Substitutions in a minibinder against a FeoA-like protein

The target is the ferrous iron transporter FeoA-like domain-containing protein from Gemmatimonadota.

Target sequence: MTSIQLPTLQSPSTAAARTTCALNACPAGTRVTVVDIECSGDEACRLRSLGFCEGTSVNVIDARDAMLLEVRGTRIALGSALTAGITVRPANARA

Starting binder sequence: DIYDRYAMEIRNEAEEVLKDFTTAIEAEERKKRIRLSIYSSFLRKMSKKQKKKLKKILDRYAEKIRKNVPVKEKKEVEEDEEGDRLYIDLLKEN

Here is the predicted structure of the unmutated complex.
Amino acid sequence: MTSIQLPTLQSPSTAAARTTCALNACPAGTRVTVVDIECSGDEACRLRSLGFCEGTSVNVIDARDAMLLEVRGTRIALGSALTAGITVRPANARA
Amino acid sequence: DIYDRYAMEIRNEAEEVLKDFTTAIEAEERKKRIRLSIYSSFLRKMSKKQKKKLKKILDRYAEKIRKNVPVKEKKEVEEDEEGDRLYIDLLKEN
Repeated sequence: MTSIQLPTLQSPSTAAARTTCALNACPAGTRVTVVDIECSGDEACRLRSLGFCEGTSVNVIDARDAMLLEVRGTRIALGSALTAGITVRPANARA
Repeated sequence: DIYDRYAMEIRNEAEEVLKDFTTAIEAEERKKRIRLSIYSSFLRKMSKKQKKKLKKILDRYAEKIRKNVPVKEKKEVEEDEEGDRLYIDLLKEN
């Protein structure tokens, strides 16, 4: 007697949303989208005041020890302690 | 871009004064206004003398901008209400 379970609809996982990395790992010339900020509350508050919110587009202009970024037309230079706490994904929702 | 260079240079000079790894520099250009800002967690704890050094950095870079961009008026460096930002605005002629 074979036990036949109801066919379970497999939810095909969307595979596209799994590419995330820390902002400090992004090379210059890339465009990324902010996914999460993992800093302490004081630092997270400061980053949000600079425009780093979930879903915000960020252009990486220079990616040496400190990073130079563009957020909504504003140039922002961040130290590496701050960029290590920002999770981003590539901006791949293009027409 | 000149603002790209100035933002990084201001950060380097401010970091020397602040000894703060969370320093962030903002350089913003709008239609009629250019704004330079220094953010740091150490600003609240600094002496008036040390803050004066940071204000001089902003003044120097504002002056460099004035030599390249027609500016009607340069405002004085201001500190925000929370005490963790110094900023200066330049009002463009055109």

All structures and binding outcomes described here are computed rather than measured.

Round 1. Changing the binder from D to R at position 84, in a loop, sends computed binding far down. D84 lies at the edge of contact with target R46, and the variant cannot be placed reliably. Repulsion between two arginines may contribute. The starting sequence remains the working design.

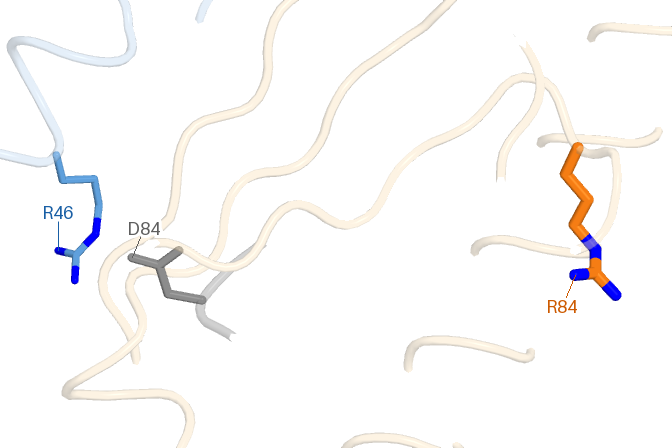
D to R at position 84 near target R46, overlaid on the earlier pose, with the old side chain gray, the new one orange and the target blue. Here and below, any dashes link polar atoms that lie close in one sampled model; a bond that most other predictions lack is treated as absent in the text.

Round 2. Two loop substitutions, F to D at position 21 and R to V at position 30, score far below the working design. Binder F21 rests against target A81, while binder R30 only grazes target R72 and T74. No dependable complex emerges. Trading a hydrophobic contact for a charge could be costly, but either substitution may be responsible.

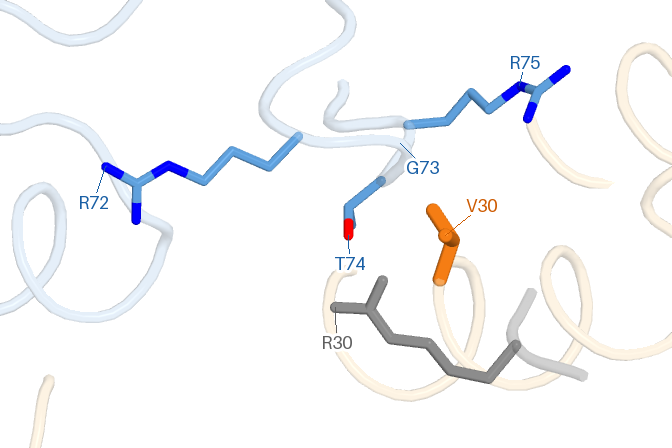
R to V at position 30, overlaid on the earlier pose near target R72 and T74.

Round 3. With R to Y at position 30 and D to N at position 84, the binder is predicted to bind far worse, and its placement becomes uncertain. Both original loop residues make only marginal contacts, which do little to explain the drop. Their charges may matter to the binder's fold or its attraction to the target.

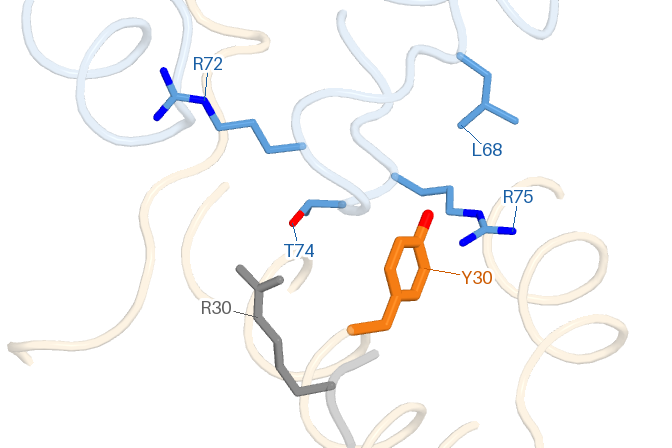
R to Y at position 30, overlaid on the earlier pose near target R72 and T74.

Round 4. Combining D to E at position 4 with T to S at position 22 raises computed binding. In the binder's first helix, the longer E4 still meets target L68 and R75 and also reaches I61. Loop residue S22 keeps threonine's contact with target L82 but no longer nestles against E43. Elsewhere, binder F21 gains a backbone hydrogen bond with target S80, and binder E26 meets target L50. The pair, whose effects cannot be separated, enters the working design.

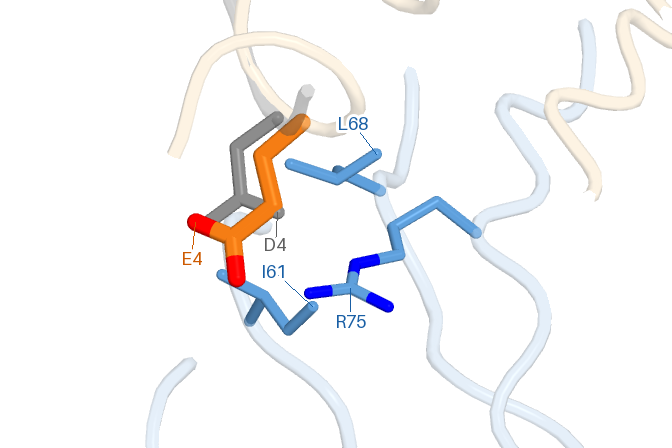
D to E at position 4, with target I61, L68 and R75.

Round 5. The substitution R to F at position 11, in the first helix, scores above the working design and is kept. Arginine touches target A66 and A77, and phenylalanine extends that coverage to L78 and G79. A flat ring plausibly suits this nonpolar patch better than a flexible, charged chain.

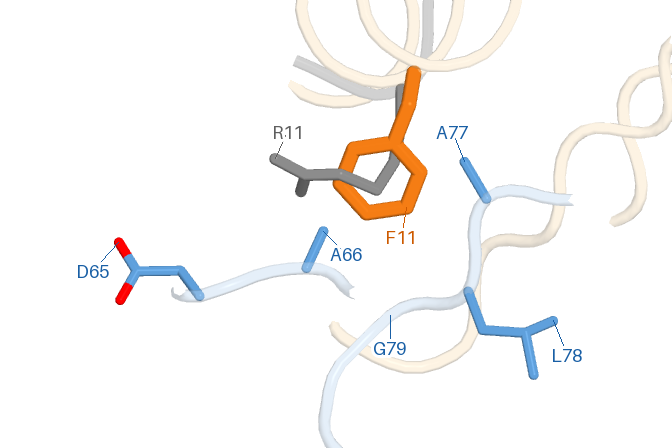
R to F at position 11, with target A66, A77, L78 and G79.

Round 6. Computed binding falls steeply with F to P at position 21. The backbone of this binder loop residue hydrogen-bonds with target S80 and A81, and the proline variant has no trustworthy placement. Proline lacks an amide hydrogen and restricts backbone shape, so it probably disrupts this pairing, besides removing the ring.

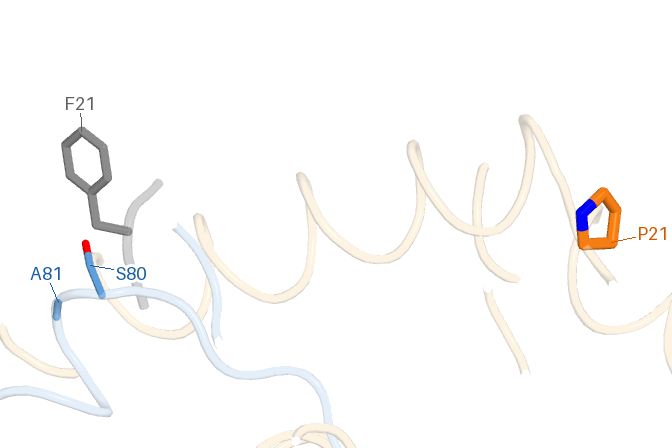
F to P at position 21, overlaid on the earlier pose beside target S80 and A81.

Round 7. In the first helix, E to K at position 4 and M to Q at position 8 together score far below the working design. Binder E4 forms a salt bridge with target R75; K4 pairs with target E70 instead but brings its positive charge close to R75. Binder Q8 keeps methionine's contact with target L68, loses A66 and hydrogen-bonds to D62. The binder shifts, its N12 bonding to target R64 and its F11 leaving target L78 and G79. The new polar contacts apparently cannot offset the repulsion and lost packing.

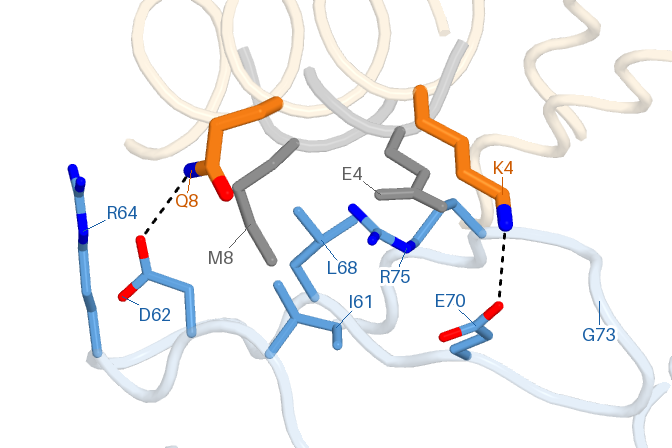
E to K at position 4 and M to Q at position 8 near target D62, L68, E70 and R75, with the old binder overlaid on the new pose.

Round 8. A variant with S to K at position 22 and T to W at position 23 is predicted to bind worse. In this binder loop, K22 retains target L82 and adds A81 and a salt bridge with E43. Binder W23 preserves the backbone bond to target G79 and spreads over A66, A77, L78 and G79. These added contacts do not explain the decline, a reminder that a larger interface need not score higher.

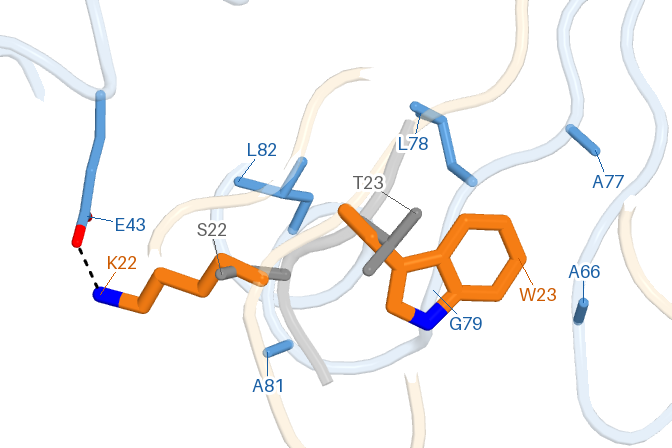
S to K at position 22 and T to W at position 23, with target E43, A66, G79 and L82.

Round 9. Computed binding goes up with E to N at position 4 and F to Y at position 11, and both helix substitutions join the working design. Binder N4 stays against target I61 and L68, replacing the salt bridge to R75 with a hydrogen bond. Binder Y11 covers target A66, A77 and G79 but gives up L78. The contacts offer no clear reason for the gain, and neither substitution can be credited alone.

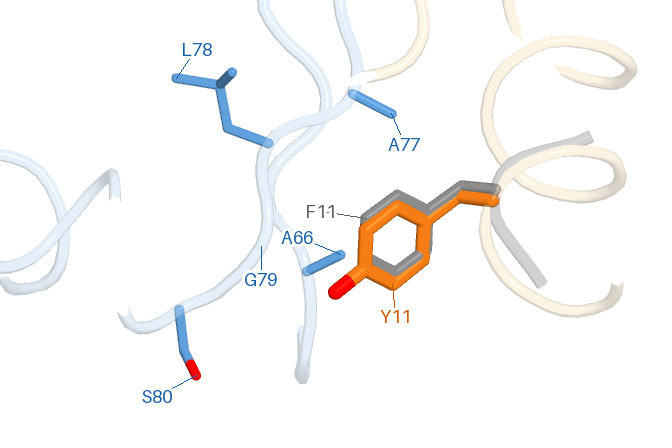
F to Y at position 11, with target A66, A77, L78 and G79.

Round 10. Tried on the updated working design, F to P at position 21 again scores far below it. A credible complex is lacking, whereas binder F21 bonds with the backbone of target S80 and A81. The changes in the helix evidently do not make this loop tolerant of proline.

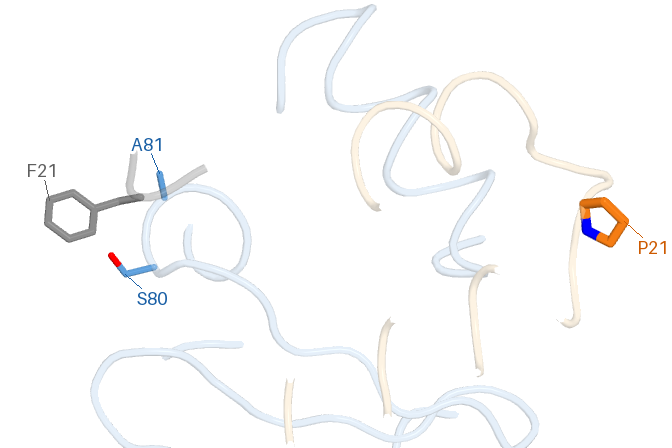
F to P at position 21, superimposed on the earlier pose with target S80 and A81.

Round 11. Substituting S to G at position 41, in the second helix, leaves computed binding about level. Both residues merely brush target R46, suggesting that the serine hydroxyl contributes little. The working design keeps S41.

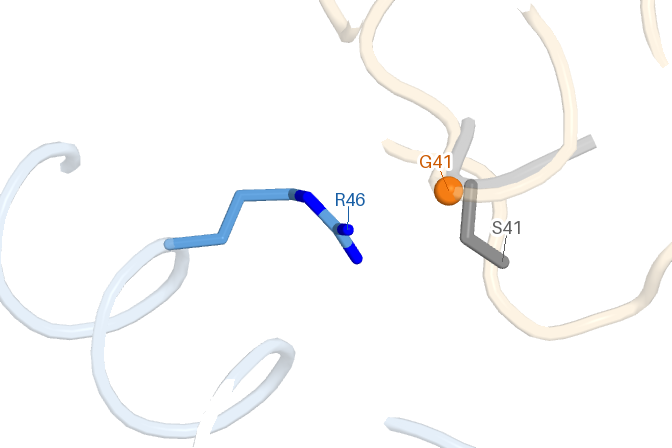
S to G at position 41, with target R46.

Round 12. In the first strand, I to V at position 25 scores about the same as the working design. Valine loses isoleucine's side-chain contact with target A77 but keeps the backbone hydrogen bond, which seems to matter more. Both branched residues suit a strand, and binder I25 stays.

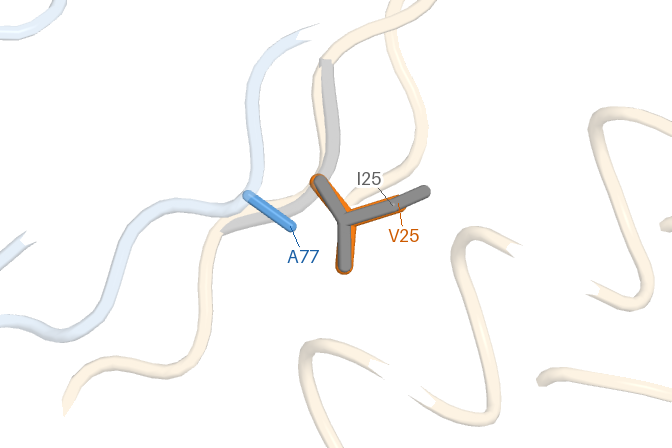
I to V at position 25, with target A77.

Round 13. Pairing A to V at position 7 with F to P at position 21 lowers computed binding sharply. Binder A7, in the first helix, lightly touches target L68, R75 and A77, and the variant's position is unresolved. Proline alone causes a large drop, probably by disturbing the bonds to target S80 and A81, so valine's effect remains unknown.

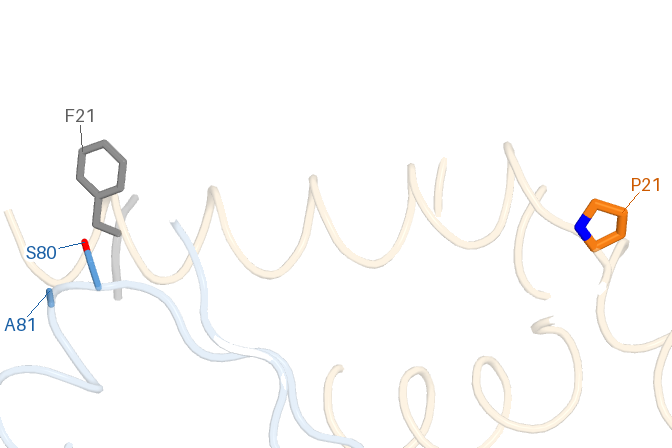
F to P at position 21, laid over the earlier pose near target S80 and A81.

Round 14. The strand substitutions I to V at position 25 and E to R at position 26 leave predicted binding essentially unchanged and are not kept. Binder V25 again holds just the backbone bond to target A77. Binder R26 stays on target L50 while exchanging T74 for I76. A negative charge therefore seems unnecessary at position 26.

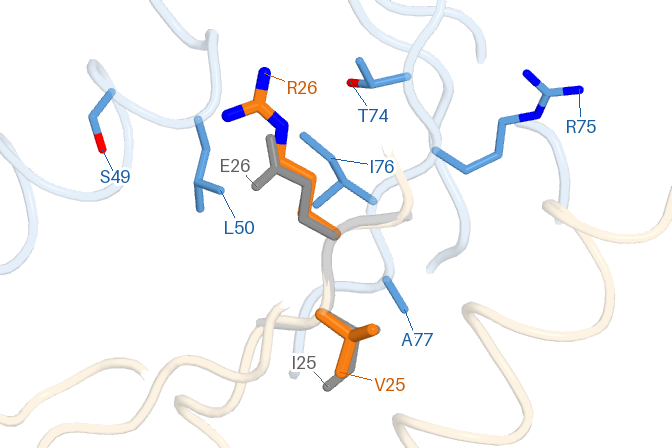
I to V at position 25 and E to R at position 26, with target L50, T74, I76 and A77.

Round 15. With Y to N at position 11 and A to F at position 24, the variant scores far below the working design. Binder N11 retains target A77 but loses A66 and G79. In the strand, A24 only skirts the target, whereas F24 presses against target R46, L47, L50, I76, L78 and L82. New contacts form elsewhere with target D42, E43 and R46, but binder Y3, N4 and F21 lose their respective links to target R75, I61 and S80. The new ring may wedge the interface apart, although losing tyrosine could also explain the drop.

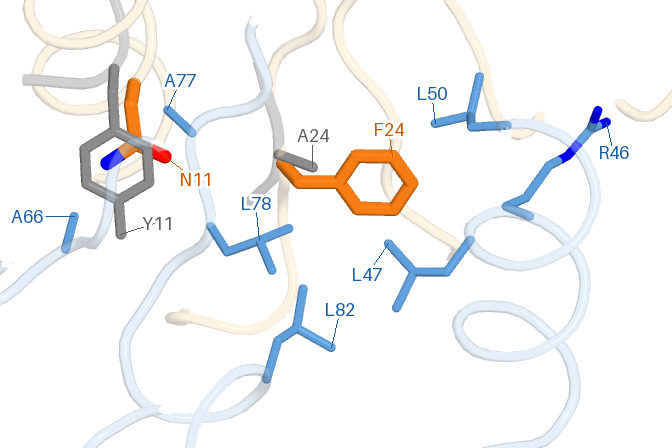
Y to N at position 11 and A to F at position 24, with target L50, A66, A77 and L82.

Round 16. Introducing A to S at position 24 and S to P at position 41 gives a design predicted to bind far worse. Contacts remain faint at both sites, with binder S24 newly approaching target R46, and do not explain the result. Proline may distort the second helix, or the hydroxyl may fit poorly among target L50, L78 and L82.

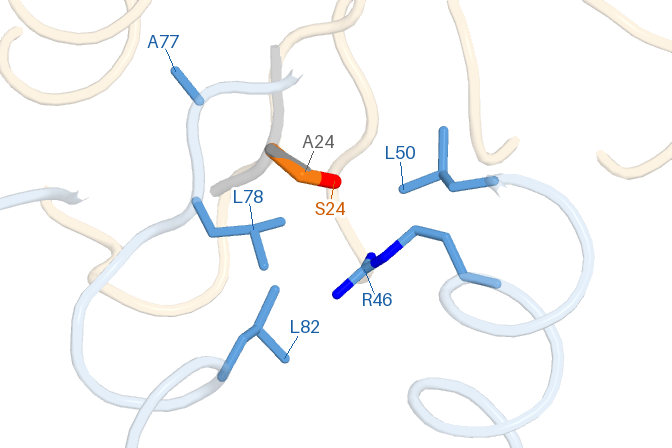
A to S at position 24, with target R46, L50, L78 and L82.

Round 17. Computed binding goes far down after E to Y at position 26. This strand residue keeps target L50 and trades T74 for I76, just as the tolerated arginine does. Here, however, binder Y3, N4 and I25 lose their respective packing against target R75, I61 and A77. A rigid ring may unsettle the interface where a flexible chain can adapt.

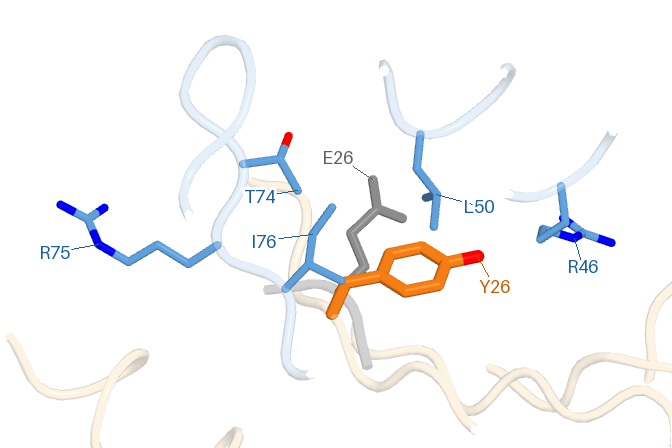
E to Y at position 26, with target L50, T74 and I76.

Round 18. The helix substitution N to D at position 4 scores roughly level with the working design, which keeps N4. Contacts with target I61 and L68 persist, and the hydrogen bond to R75 becomes a salt bridge. A neutral polar partner appears to serve this arginine as well as an acid does.

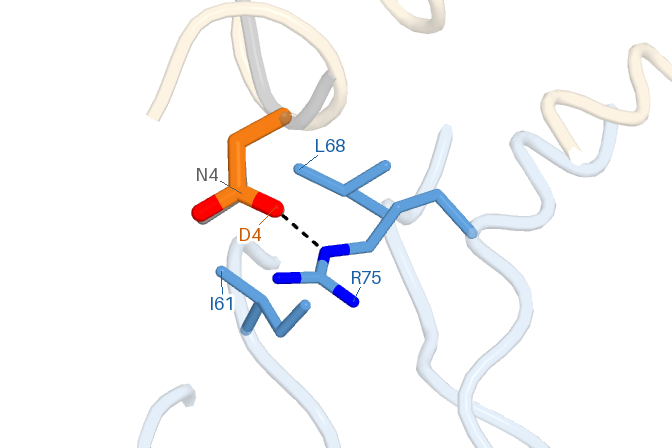
N to D at position 4, with target I61, L68 and R75.

Round 19. With A to W at position 27, in the first strand, the binder is predicted to bind far worse. The backbone bond to target R75 survives, and tryptophan also leans against that arginine. The contacts leave the loss unexplained, though crowding is possible.

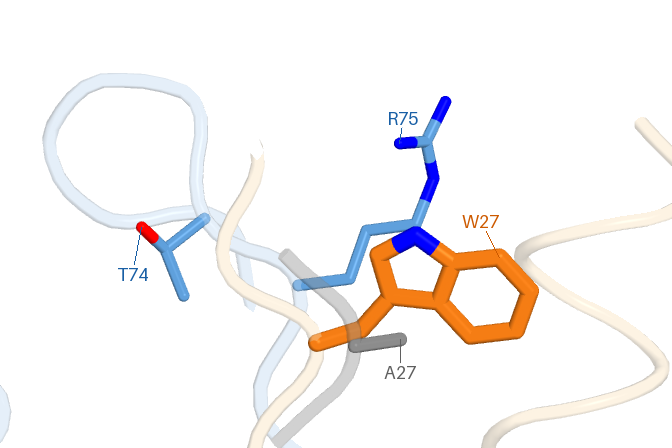
A to W at position 27, with target T74 and R75.

The best design is the working design from round 9, which scores far above the start and has a confidently predicted interface. It carries D to N at position 4, R to Y at position 11 and T to S at position 22.

Final binder sequence: DIYNRYAMEIYNEAEEVLKDFSTAIEAEERKKRIRLSIYSSFLRKMSKKQKKKLKKILDRYAEKIRKNVPVKEKKEVEEDEEGDRLYIDLLKEN

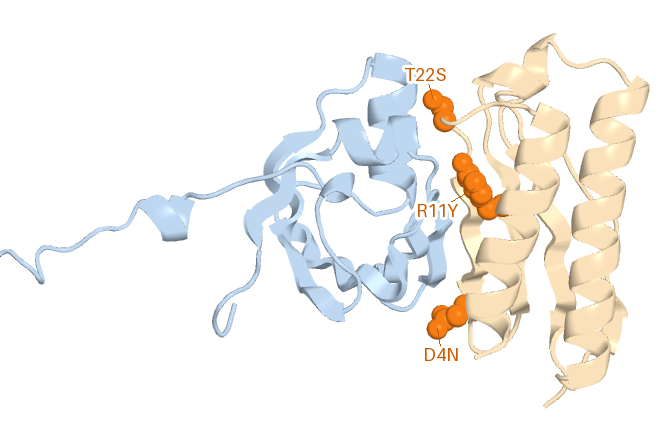
The final complex, with the target pale blue, the binder pale orange and side chains that differ from the start as orange spheres.

The predictions favor a binder that pairs backbones with this target: F21 with target S80 and A81, T23 with target G79, I25 with target A77, and A27 with target R75. Along this binder segment they favor small polar residues at 22 and 23, alanine at 24 and 27, isoleucine or valine at 25, and a flexible chain of either charge at 26.

In the first helix, they favor N or D at 4 beside target R75, hydrophobic methionine at 8 against target A66 and L68, and an aromatic ring at 11 over target A66, A77 and G79. Acidic binder residues D1 and D84 complement target R75 and R46, respectively, while binder Y39 covers target R46 and L50.

The clearest changes to avoid are proline at 21, tyrosine at 26, tryptophan at 27 and arginine at 84. Lysine at 4, bulky rings at 23 or 24 and replacement of binder R30 also accompany lower computed binding, though each is tested only alongside another substitution.